# A nanobody against a Spirochaetota cytoplasmic protein

The nanobody covered a largely helical surface of its target, a cytoplasmic protein from Spirochaetota (possibly one domain of it). Leucines and isoleucines lay there among charged and polar side chains.

Target: MDIELLKKIAAYRMPFGKYSGRLLLQIPDEYFIWFSHKGYPEGELGEIMQIVYQLKVDGLTYLFDTLR

Starting nanobody: QVQLVESGGGVVQPGRSLRLSCAASGSIFSVFVMGWYRQAPGKQRELVASISSAGDRTNYADSVKGRFTISRDNSKNTMYLQMNSLKPEDTAVYYCYAYVITTTSSGRPLLTGYWGQGTQVTVSS

The two are predicted to dock like this:
């Protein structure tokens, strides 16, 4: 995964709901689990949420630790 | 355009071992994060194990830690699941999963994932 893609994912914020304004990487896993059952939002938000959740499941969020 | 083919499933007695394989075709294998999921009748599909594209990071469900080992051989385009000390609770259809995260030409992140057809593992005395 290239650095520009990592930066985009790492900077993405929730635009609504309980965690509005929060970086997606900082949202508790339980919120993603809730969306996984109800369906993710359409569009880029939903794509990035699915990516973030998949990386959490696989234990790969450390990839973002190298960003400044 | 990517195809995943599982093999190695079967019927075995408790305490025995099986080795599952997942062969990938149609794209560069080394770019994929890969994993094994399983689904028992009447249950939701659950993660069993996952492995990073380079093979340097693994993750396991608590129920299989110490008994199952995921590995990959990028030169053979194949991922493996070594299942030791099998229990009746391990009975399920086992699915190979592979994904890559890319960007579209407009810069939009995209997760593209592929599933195998599944292979039955039955642990019965």
């Amino acid at each position: 995964m290239d650095i520009e893609l990592l930066k985009k994912i790492a900077a993405y914020r929730m635009p609504f709901g309980k965690y509005s304004g929060r970086l997606l990487l900082q949202i508790p896993d339980e919120y993603f689990i809730w969306f996984s059952h109800k369906g993710y939002p359409e569009g880029e938000l939903g794509e990035i949420m699915q990516i973030v959740y998949q990386l959490k499941v696989d234990g790969l969020t450390y990839l973002f630790d190298t960003l400044r | 355009q990517v195809q995943l083919v599982e093999s190695g499933g079967g019927v075995v007695q408790p305490g025995r071992s099986l080795r599952l394989s997942c062969a990938a075709s149609g794209s560069i294998f080394s770019v994929f994060v890969m994993g094994w999921y399983r689904q028992a009748p009447g249950k939701q599909r659950e993660l069993v194990a996952s492995i990073s594209s380079a093979g340097d990071r693994t993750n396991y469900a608590d129920s299989v830690k110490g008994r199952f080992t995921i590995s990959r051989d990028n030169s053979k385009n194949t991922m493996y699941l070594q299942m030791n000390s099998l229990k009746p609770e391990d009975t399920a259809v086992y699915y190979c999963y592979a994904y890559v995260i890319t960007t579209t030409s407009s810069g939009r992140p995209l997760l593209t994932g592929y599933w195998g057809q599944g292979t039955q593992v039955t642990v019965s005395s």

Both chains were numbered sequentially, without an antibody numbering scheme. Every structure and every effect on binding was computed, and none was measured.

At the start, the binder's CDR3 lay across target L5, I48, I51 and L55 and reached K8 and E44. Binder S50, N59 and Y99 gathered around target D58. Each variant was built from and compared with the best design so far, called the reference. Edited positions always belong to the binder.

## CDR2 and the central hydrophobic patch

The first variant, R to H at position 57, ranked higher. The arginine in this CDR2 position had packed against target Y62, whereas histidine also lay against G59 and L60. A compact ring probably fitted this stretch better than a long, charged chain. The variant became the reference.

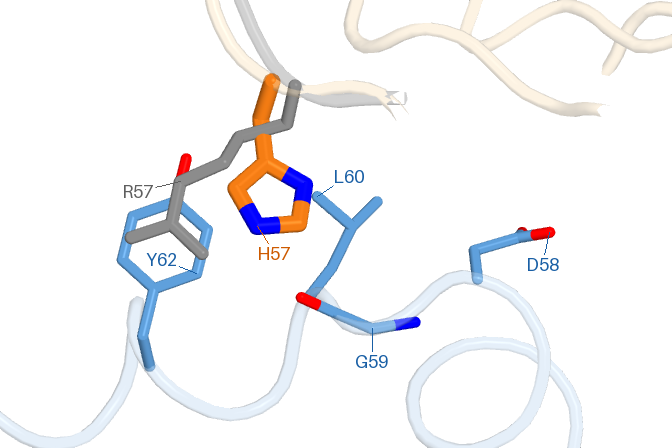
R to H at position 57 near target G59, L60 and Y62, with the old side chain gray, the new one orange and target residues blue. Each close-up shows one of several predicted models, with close polar atoms joined by dashes; the text goes by what most predictions agree on, which may be fewer bonds.

S to M at position 50, D to T at 56, I to S at 101 and G to F at 107 together gave a large predicted loss. No reliable binding pose emerged, so only the old contacts offered clues. Binder S50 had hydrogen-bonded to target D58, I101 had covered target M1, L5, I51 and L55, and the G107 backbone had bonded to target K8. Changes at any of these could have been responsible.

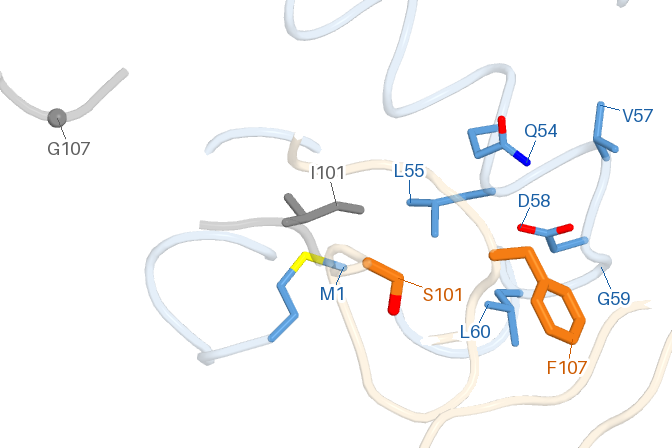
I to S at 101 and G to F at 107, overlaid on the reference pose with target M1, L55 and D58.

On its own, S to N at position 50 was predicted to be severely damaging. Asparagine can also donate a hydrogen bond, yet the complex could no longer be placed with confidence. The short serine hydroxyl apparently met target D58 in a space or geometry that a larger amide could not match.

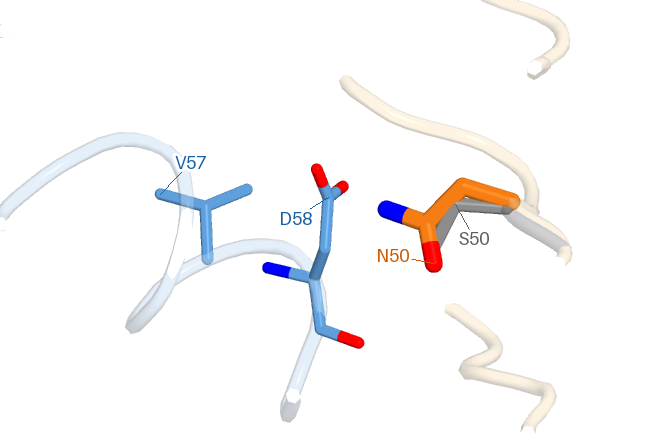
S to N at 50, overlaid on the reference pose with target V57 and D58.

With I to W at position 101, the modelled interface deteriorated sharply. Isoleucine had sat among the hydrophobic side chains of target M1, L5, I51 and L55, and tryptophan yielded no dependable pose. Hydrophobicity alone was evidently insufficient, and the broad indole was probably the wrong size or shape.

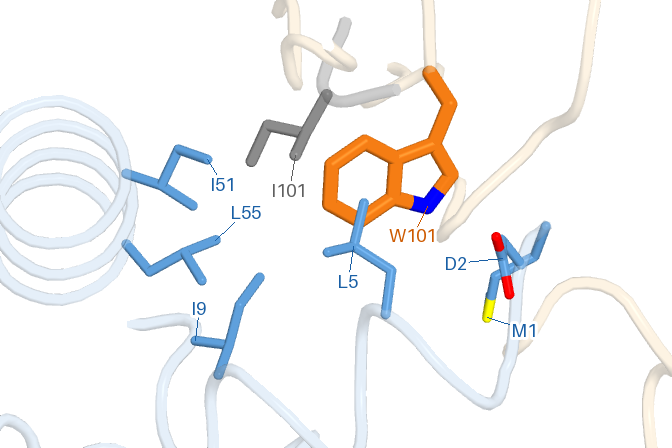
I to W at 101 with target M1, L5, I51 and L55.

## CDR3 along the target helices

Y to P at position 99, paired with R to K at 108, ranked far lower. The tyrosine had packed against target Q54 and D58 and hydrogen-bonded to the latter, while the arginine had rested on target G43 and E44. Lysine kept the charge, but proline removed the ring and hydroxyl and constrained the backbone. That made proline the likelier cause, although no trustworthy pose showed it.

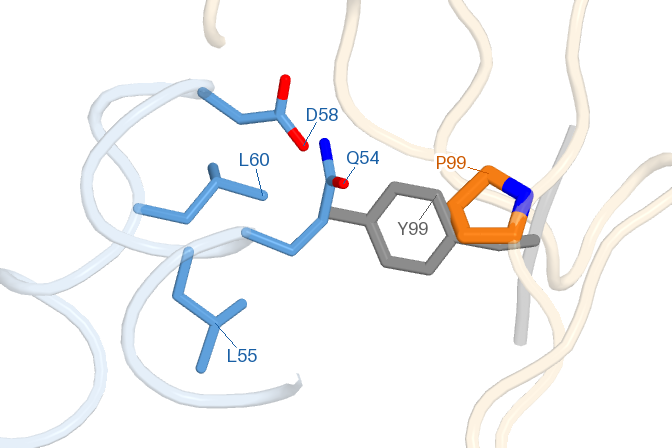
Y to P at 99, overlaid on the reference pose with target Q54 and D58.

The next variant combined H to R at position 57, T to L at 103, P to L at 109 and L to G at 110, and was expected to hurt greatly. It undid the earlier histidine gain and replaced a proline nestled against target L5, K8, E44 and I48. Binder positions 103 and 110 had made only glancing contact. Losing proline while gaining glycine may have loosened CDR3, whose placement was left uncertain.

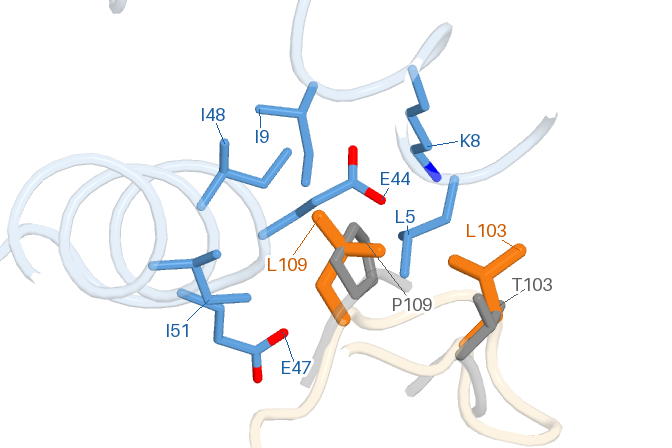
P to L at 109 and T to L at 103 with target L5, K8, E44 and I48.

A large predicted loss followed Y to F at position 99, T to I at 102, G to K at 107 and P to Y at 109. Phenylalanine lacked the hydroxyl that had bonded to target D58, lysine put a positive charge where glycine had approached target K8, and tyrosine added bulk at the proline's site. With no credible pose, these explanations could not be separated.

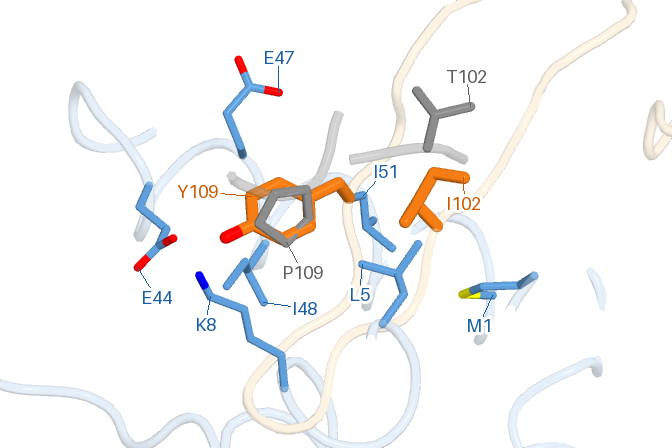
P to Y at 109 and T to I at 102, overlaid on the reference pose with target L5, K8 and I48.

S to L at position 50, Y to W at 99, L to R at 110 and L to F at 111 also ranked far below the reference. Both binder hydroxyls that had bonded to target D58 were gone, and an aromatic ring replaced the leucine lying on target I51 and Q54. Lost hydrogen bonds or crowding might explain why no clear pose formed.

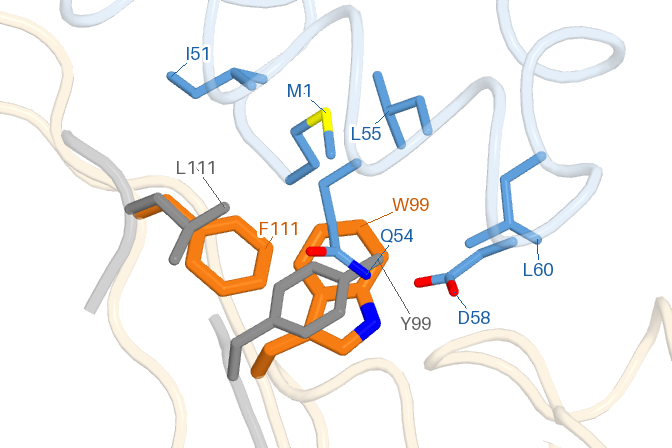
L to F at 111 and Y to W at 99 with target I51, Q54 and D58.

## CDR1 and the margins of the site

Combining F to S at position 29 with L to V at 110 was expected to hurt. The phenylalanine had made no stable contact, whereas serine formed a backbone-to-backbone hydrogen bond with target M1. Valine only grazed target I51. The binder shifted, bringing its F32 onto target L55 and L63 and its V33 onto L63. However, binder S50 left target D58, and N59 lost its bond to the target V57 backbone. The new packing apparently did not compensate.

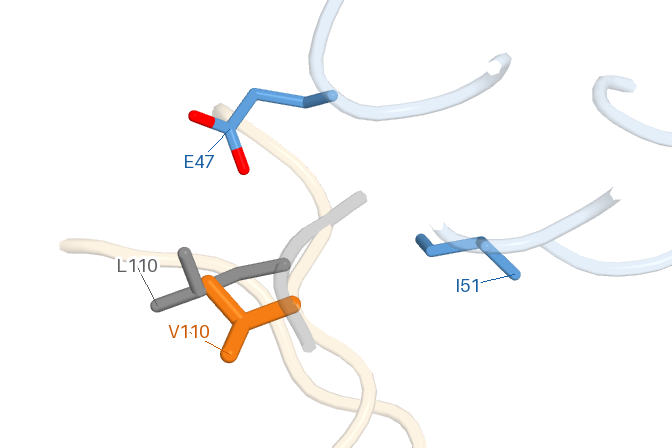
L to V at 110 with target E47 and I51.

The modelled interface deteriorated greatly with S to Y at position 50, D to K at 56, T to N at 103 and L to Y at 110. Only the serine had been closely engaged, at target D58, and no convincing pose remained. Since asparagine alone had been damaging there, the still larger tyrosine was a plausible cause.

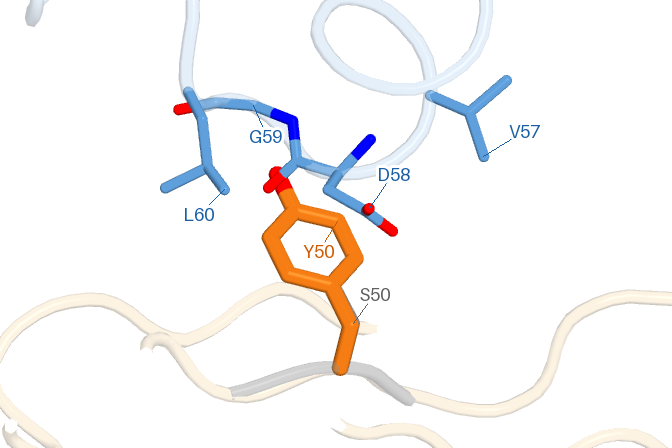
S to Y at 50, overlaid on the reference pose with target V57 and D58.

L to D at position 110 ranked lower. Leucine had merely brushed target E47 and I51, but aspartate placed a negative charge close to that of E47. Repulsion was the likely explanation, suggesting that even a marginal position had to suit the nearby charge.

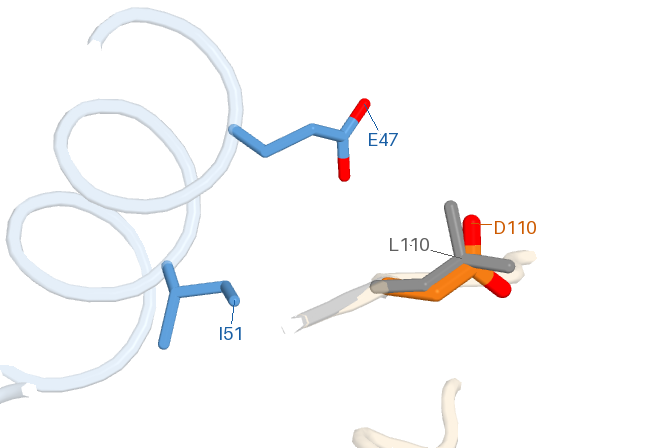
L to D at 110 with target E47 and I51.

## Side-chain shape around I51 and D58

S to Y at position 52 with L to I at 111 was predicted to be highly damaging. The serine had just reached target L60, and the leucine had packed against target I51 and Q54. Either the added ring or isoleucine's branching near the backbone might have disturbed the fit, but the pose was too uncertain to tell.

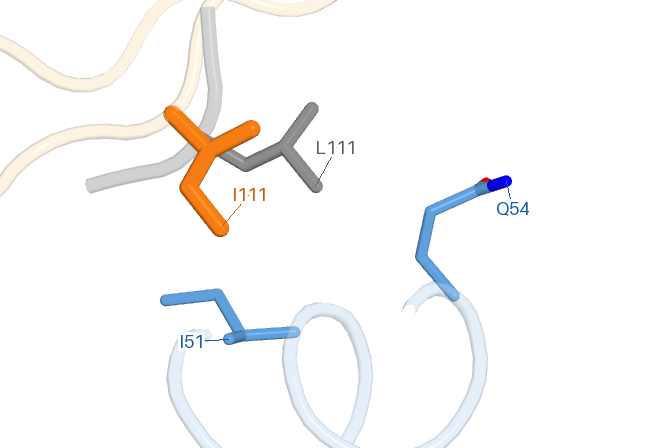
L to I at 111, overlaid on the reference pose with target I51 and Q54.

I to L at position 101 with R to Y at 108 produced a large predicted loss. Leucine kept isoleucine's size but changed the shape presented to the target's L5 and I51 patch. Tyrosine removed a positive charge beside target E44. No reliable pose was obtained, and the loss could not be assigned to leucine alone.

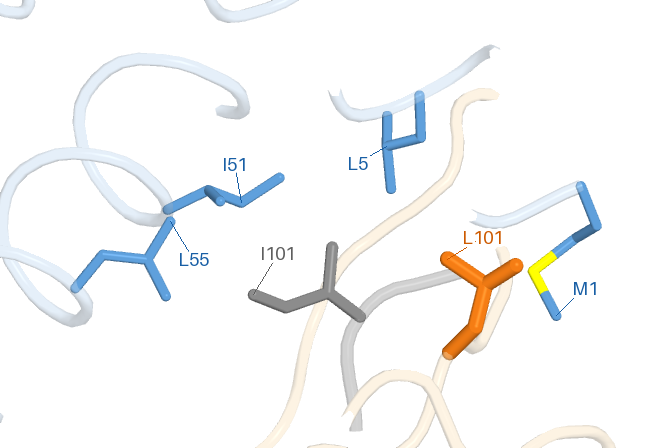
I to L at 101 with target M1, L5, I51 and L55.

S to G at position 50, N to H at 59, Y to E at 99 and G to Y at 107 ranked much lower. This replaced the binder's S50, N59 and Y99 cluster around target D58 and set a carboxylate where it could repel that aspartate. Such changes plausibly undermined the site, and no firm pose was found.

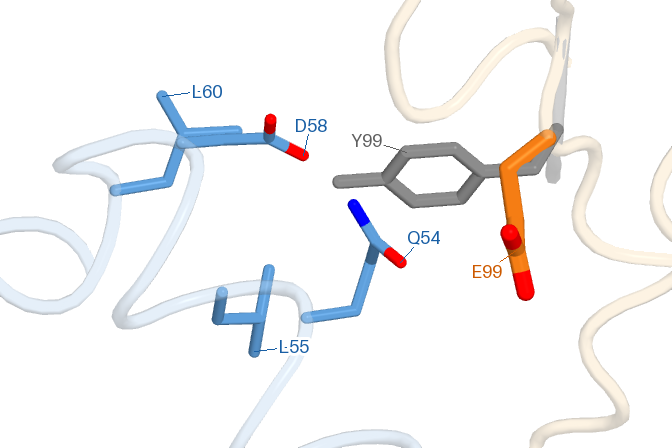
Y to E at 99, overlaid on the reference pose with target Q54 and D58.

## The charged rim and the L63 patch

F to S at position 29, T to R at 103, L to V at 110 and T to L at 112 together gave a large predicted gain. Threonine 103 had scarcely reached target L5. Arginine packed against it and formed a salt bridge with target E44, despite lying near the positive K8. Binder S29 bonded to the target M1 backbone, V110 grazed target I51, and position 112 made no stable contact before or after.

The pose shifted, giving up binder S50's contacts with target D58 and N59's bond to target V57, while binder F32 gained packing on target L6, L63 and F64. The edits at 29 and 110 had ranked lower as a pair, so adding those at 103 and 112 made the difference. Arginine's contacts made it the likelier contributor, though it was never isolated. This variant became the reference.

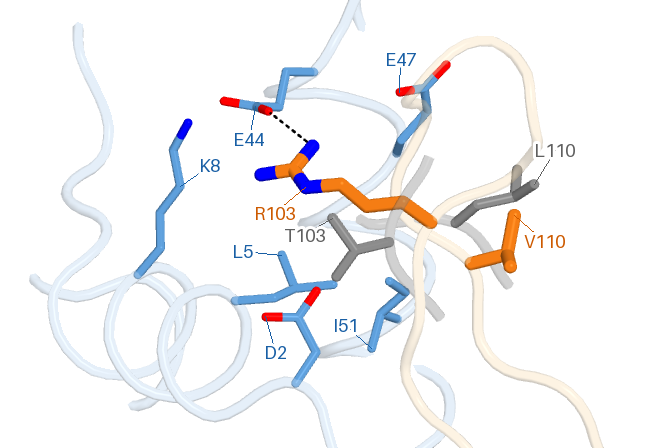
T to R at 103 and L to V at 110 with target L5, K8, E44 and I51.

I to M at position 51, S to A at 52, P to D at 109 and L to V at 111 were expected to hurt badly. The two CDR2 residues had been peripheral. Proline, however, had lain against target L5, E44, E47 and I48, an unpromising place for another acid, and valine shortened the side chain covering target I51 and L55. Either might explain the lack of a dependable pose.

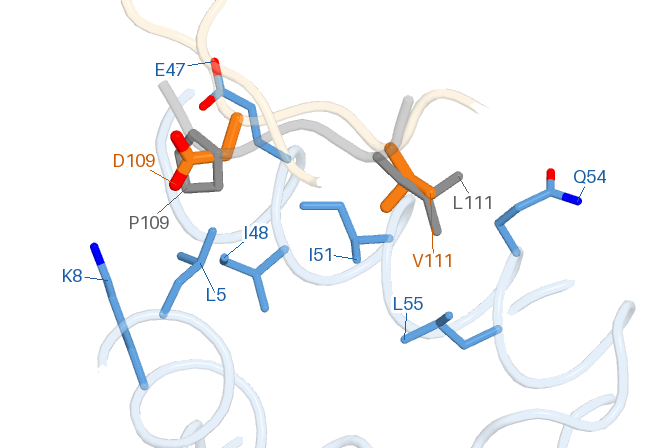
P to D at 109 and L to V at 111 with target E47, I48, I51 and L55.

The variant with V to Y at position 33, T to I at 102, R to T at 103 and R to P at 108 ranked far lower. It removed the arginines that had formed salt bridges with target E44 and E47, and enlarged the valine packed against target L60 and L63. The pose became unreliable, consistent with lost charge pairing, crowding or both.

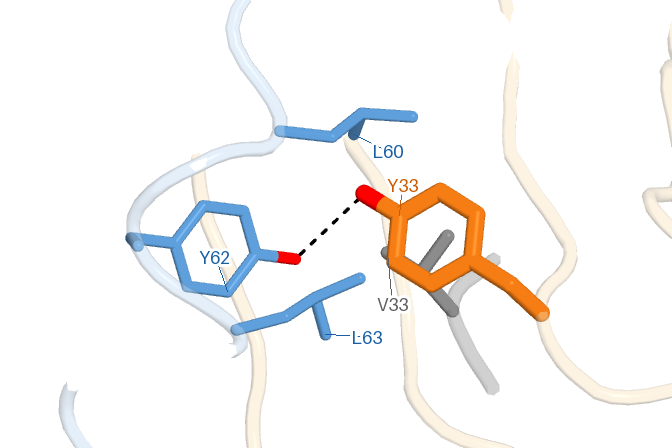
V to Y at 33 with target L60, Y62 and L63.

F to Y at position 32 with V to Y at 110 brought a predicted loss. Tyrosine 32 kept the packing on target L6, L55, L63 and F64 and added a hydrogen bond to the target L60 backbone. Position 110 still only skimmed target I51. Other contacts appeared too, including a salt bridge from binder R103 to target D2, so the contacts did not explain the outcome. Burying a hydroxyl among hydrophobic residues may have carried a cost.

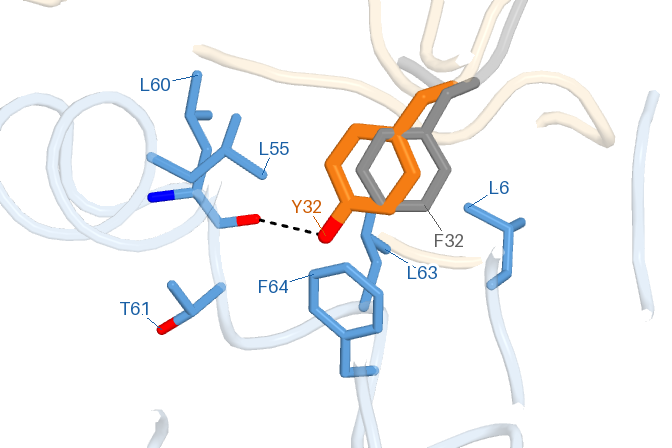
F to Y at 32 with target L6, L55, L60, L63 and F64.

H to L at position 57 with P to I at 109 was predicted to be advantageous. In the shifted pose histidine had rested on target T66, whereas leucine packed against Y62 and L63. Isoleucine kept proline's packing on target L5, E44 and I48, added K8 and I51, and made a backbone hydrogen bond to E47. Unlike proline, it had a backbone NH to offer.

Binder F32 also reached target M1, I101 traded target I51 for I9, and L111 traded target L55 for Q54. Better hydrophobic fit at either edited site could have produced the gain, and both edits were kept.

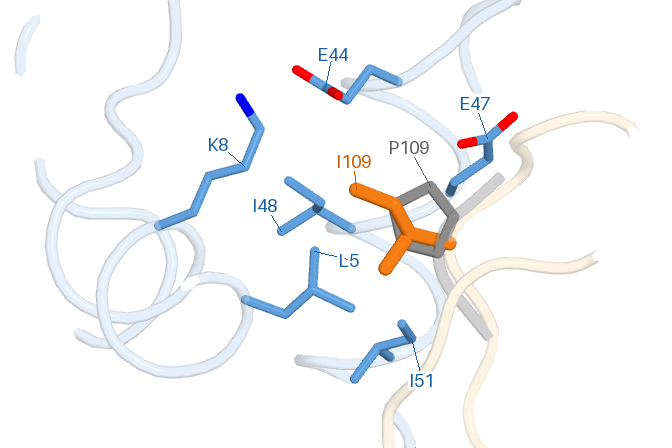
P to I at 109 with target L5, K8, E44, E47, I48 and I51.

## What the target favored

That last variant was the best overall, ranking far above the start with a confidently modelled interface. It differed from the start by S29, L57, R103, I109, V110 and L112.

Final nanobody: QVQLVESGGGVVQPGRSLRLSCAASGSISSVFVMGWYRQAPGKQRELVASISSAGDLTNYADSVKGRFTISRDNSKNTMYLQMNSLKPEDTAVYYCYAYVITRTSSGRIVLLGYWGQGTQVTVSS

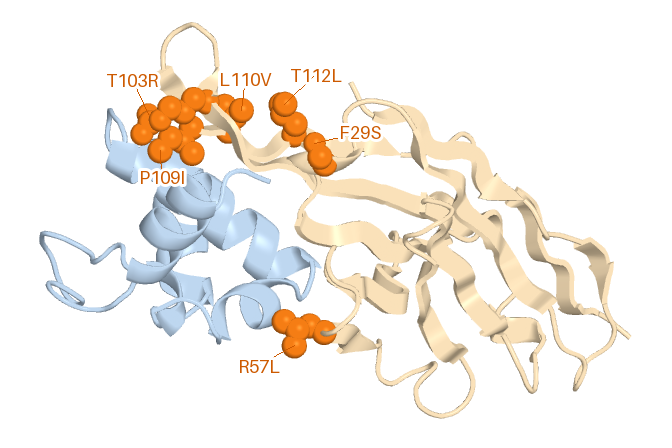
The final complex, with the target pale blue, the binder pale orange and side chains that differ from the start as orange spheres.

The predictions favored well-fitted hydrophobic side chains over the target's nonpolar surface. Binder I101, I109 and L111 covered the patch of target L5, I9, I48 and I51. Binder F32, V33 and L57 covered the region of target L6, L60, Y62, L63 and F64, while the S29 backbone bonded to target M1.

Around these patches, the predictions favored complementary charges and hydrogen bonds. Binder R103 paired with target E44, and R108 lay against target E47. Target D58 took a hydrogen bond from binder Y99 and a salt bridge from framework R45. The small, polar binder S50 ended up bonded to target Y62.

The clearest things to avoid, each predicted to hurt on its own in the earlier pose, were tryptophan at 101, asparagine at 50 and aspartate at 110 beside target E47. Replacing Y99, L111 or R108 also accompanied predicted losses, but only in combinations, so the case for keeping them was less direct.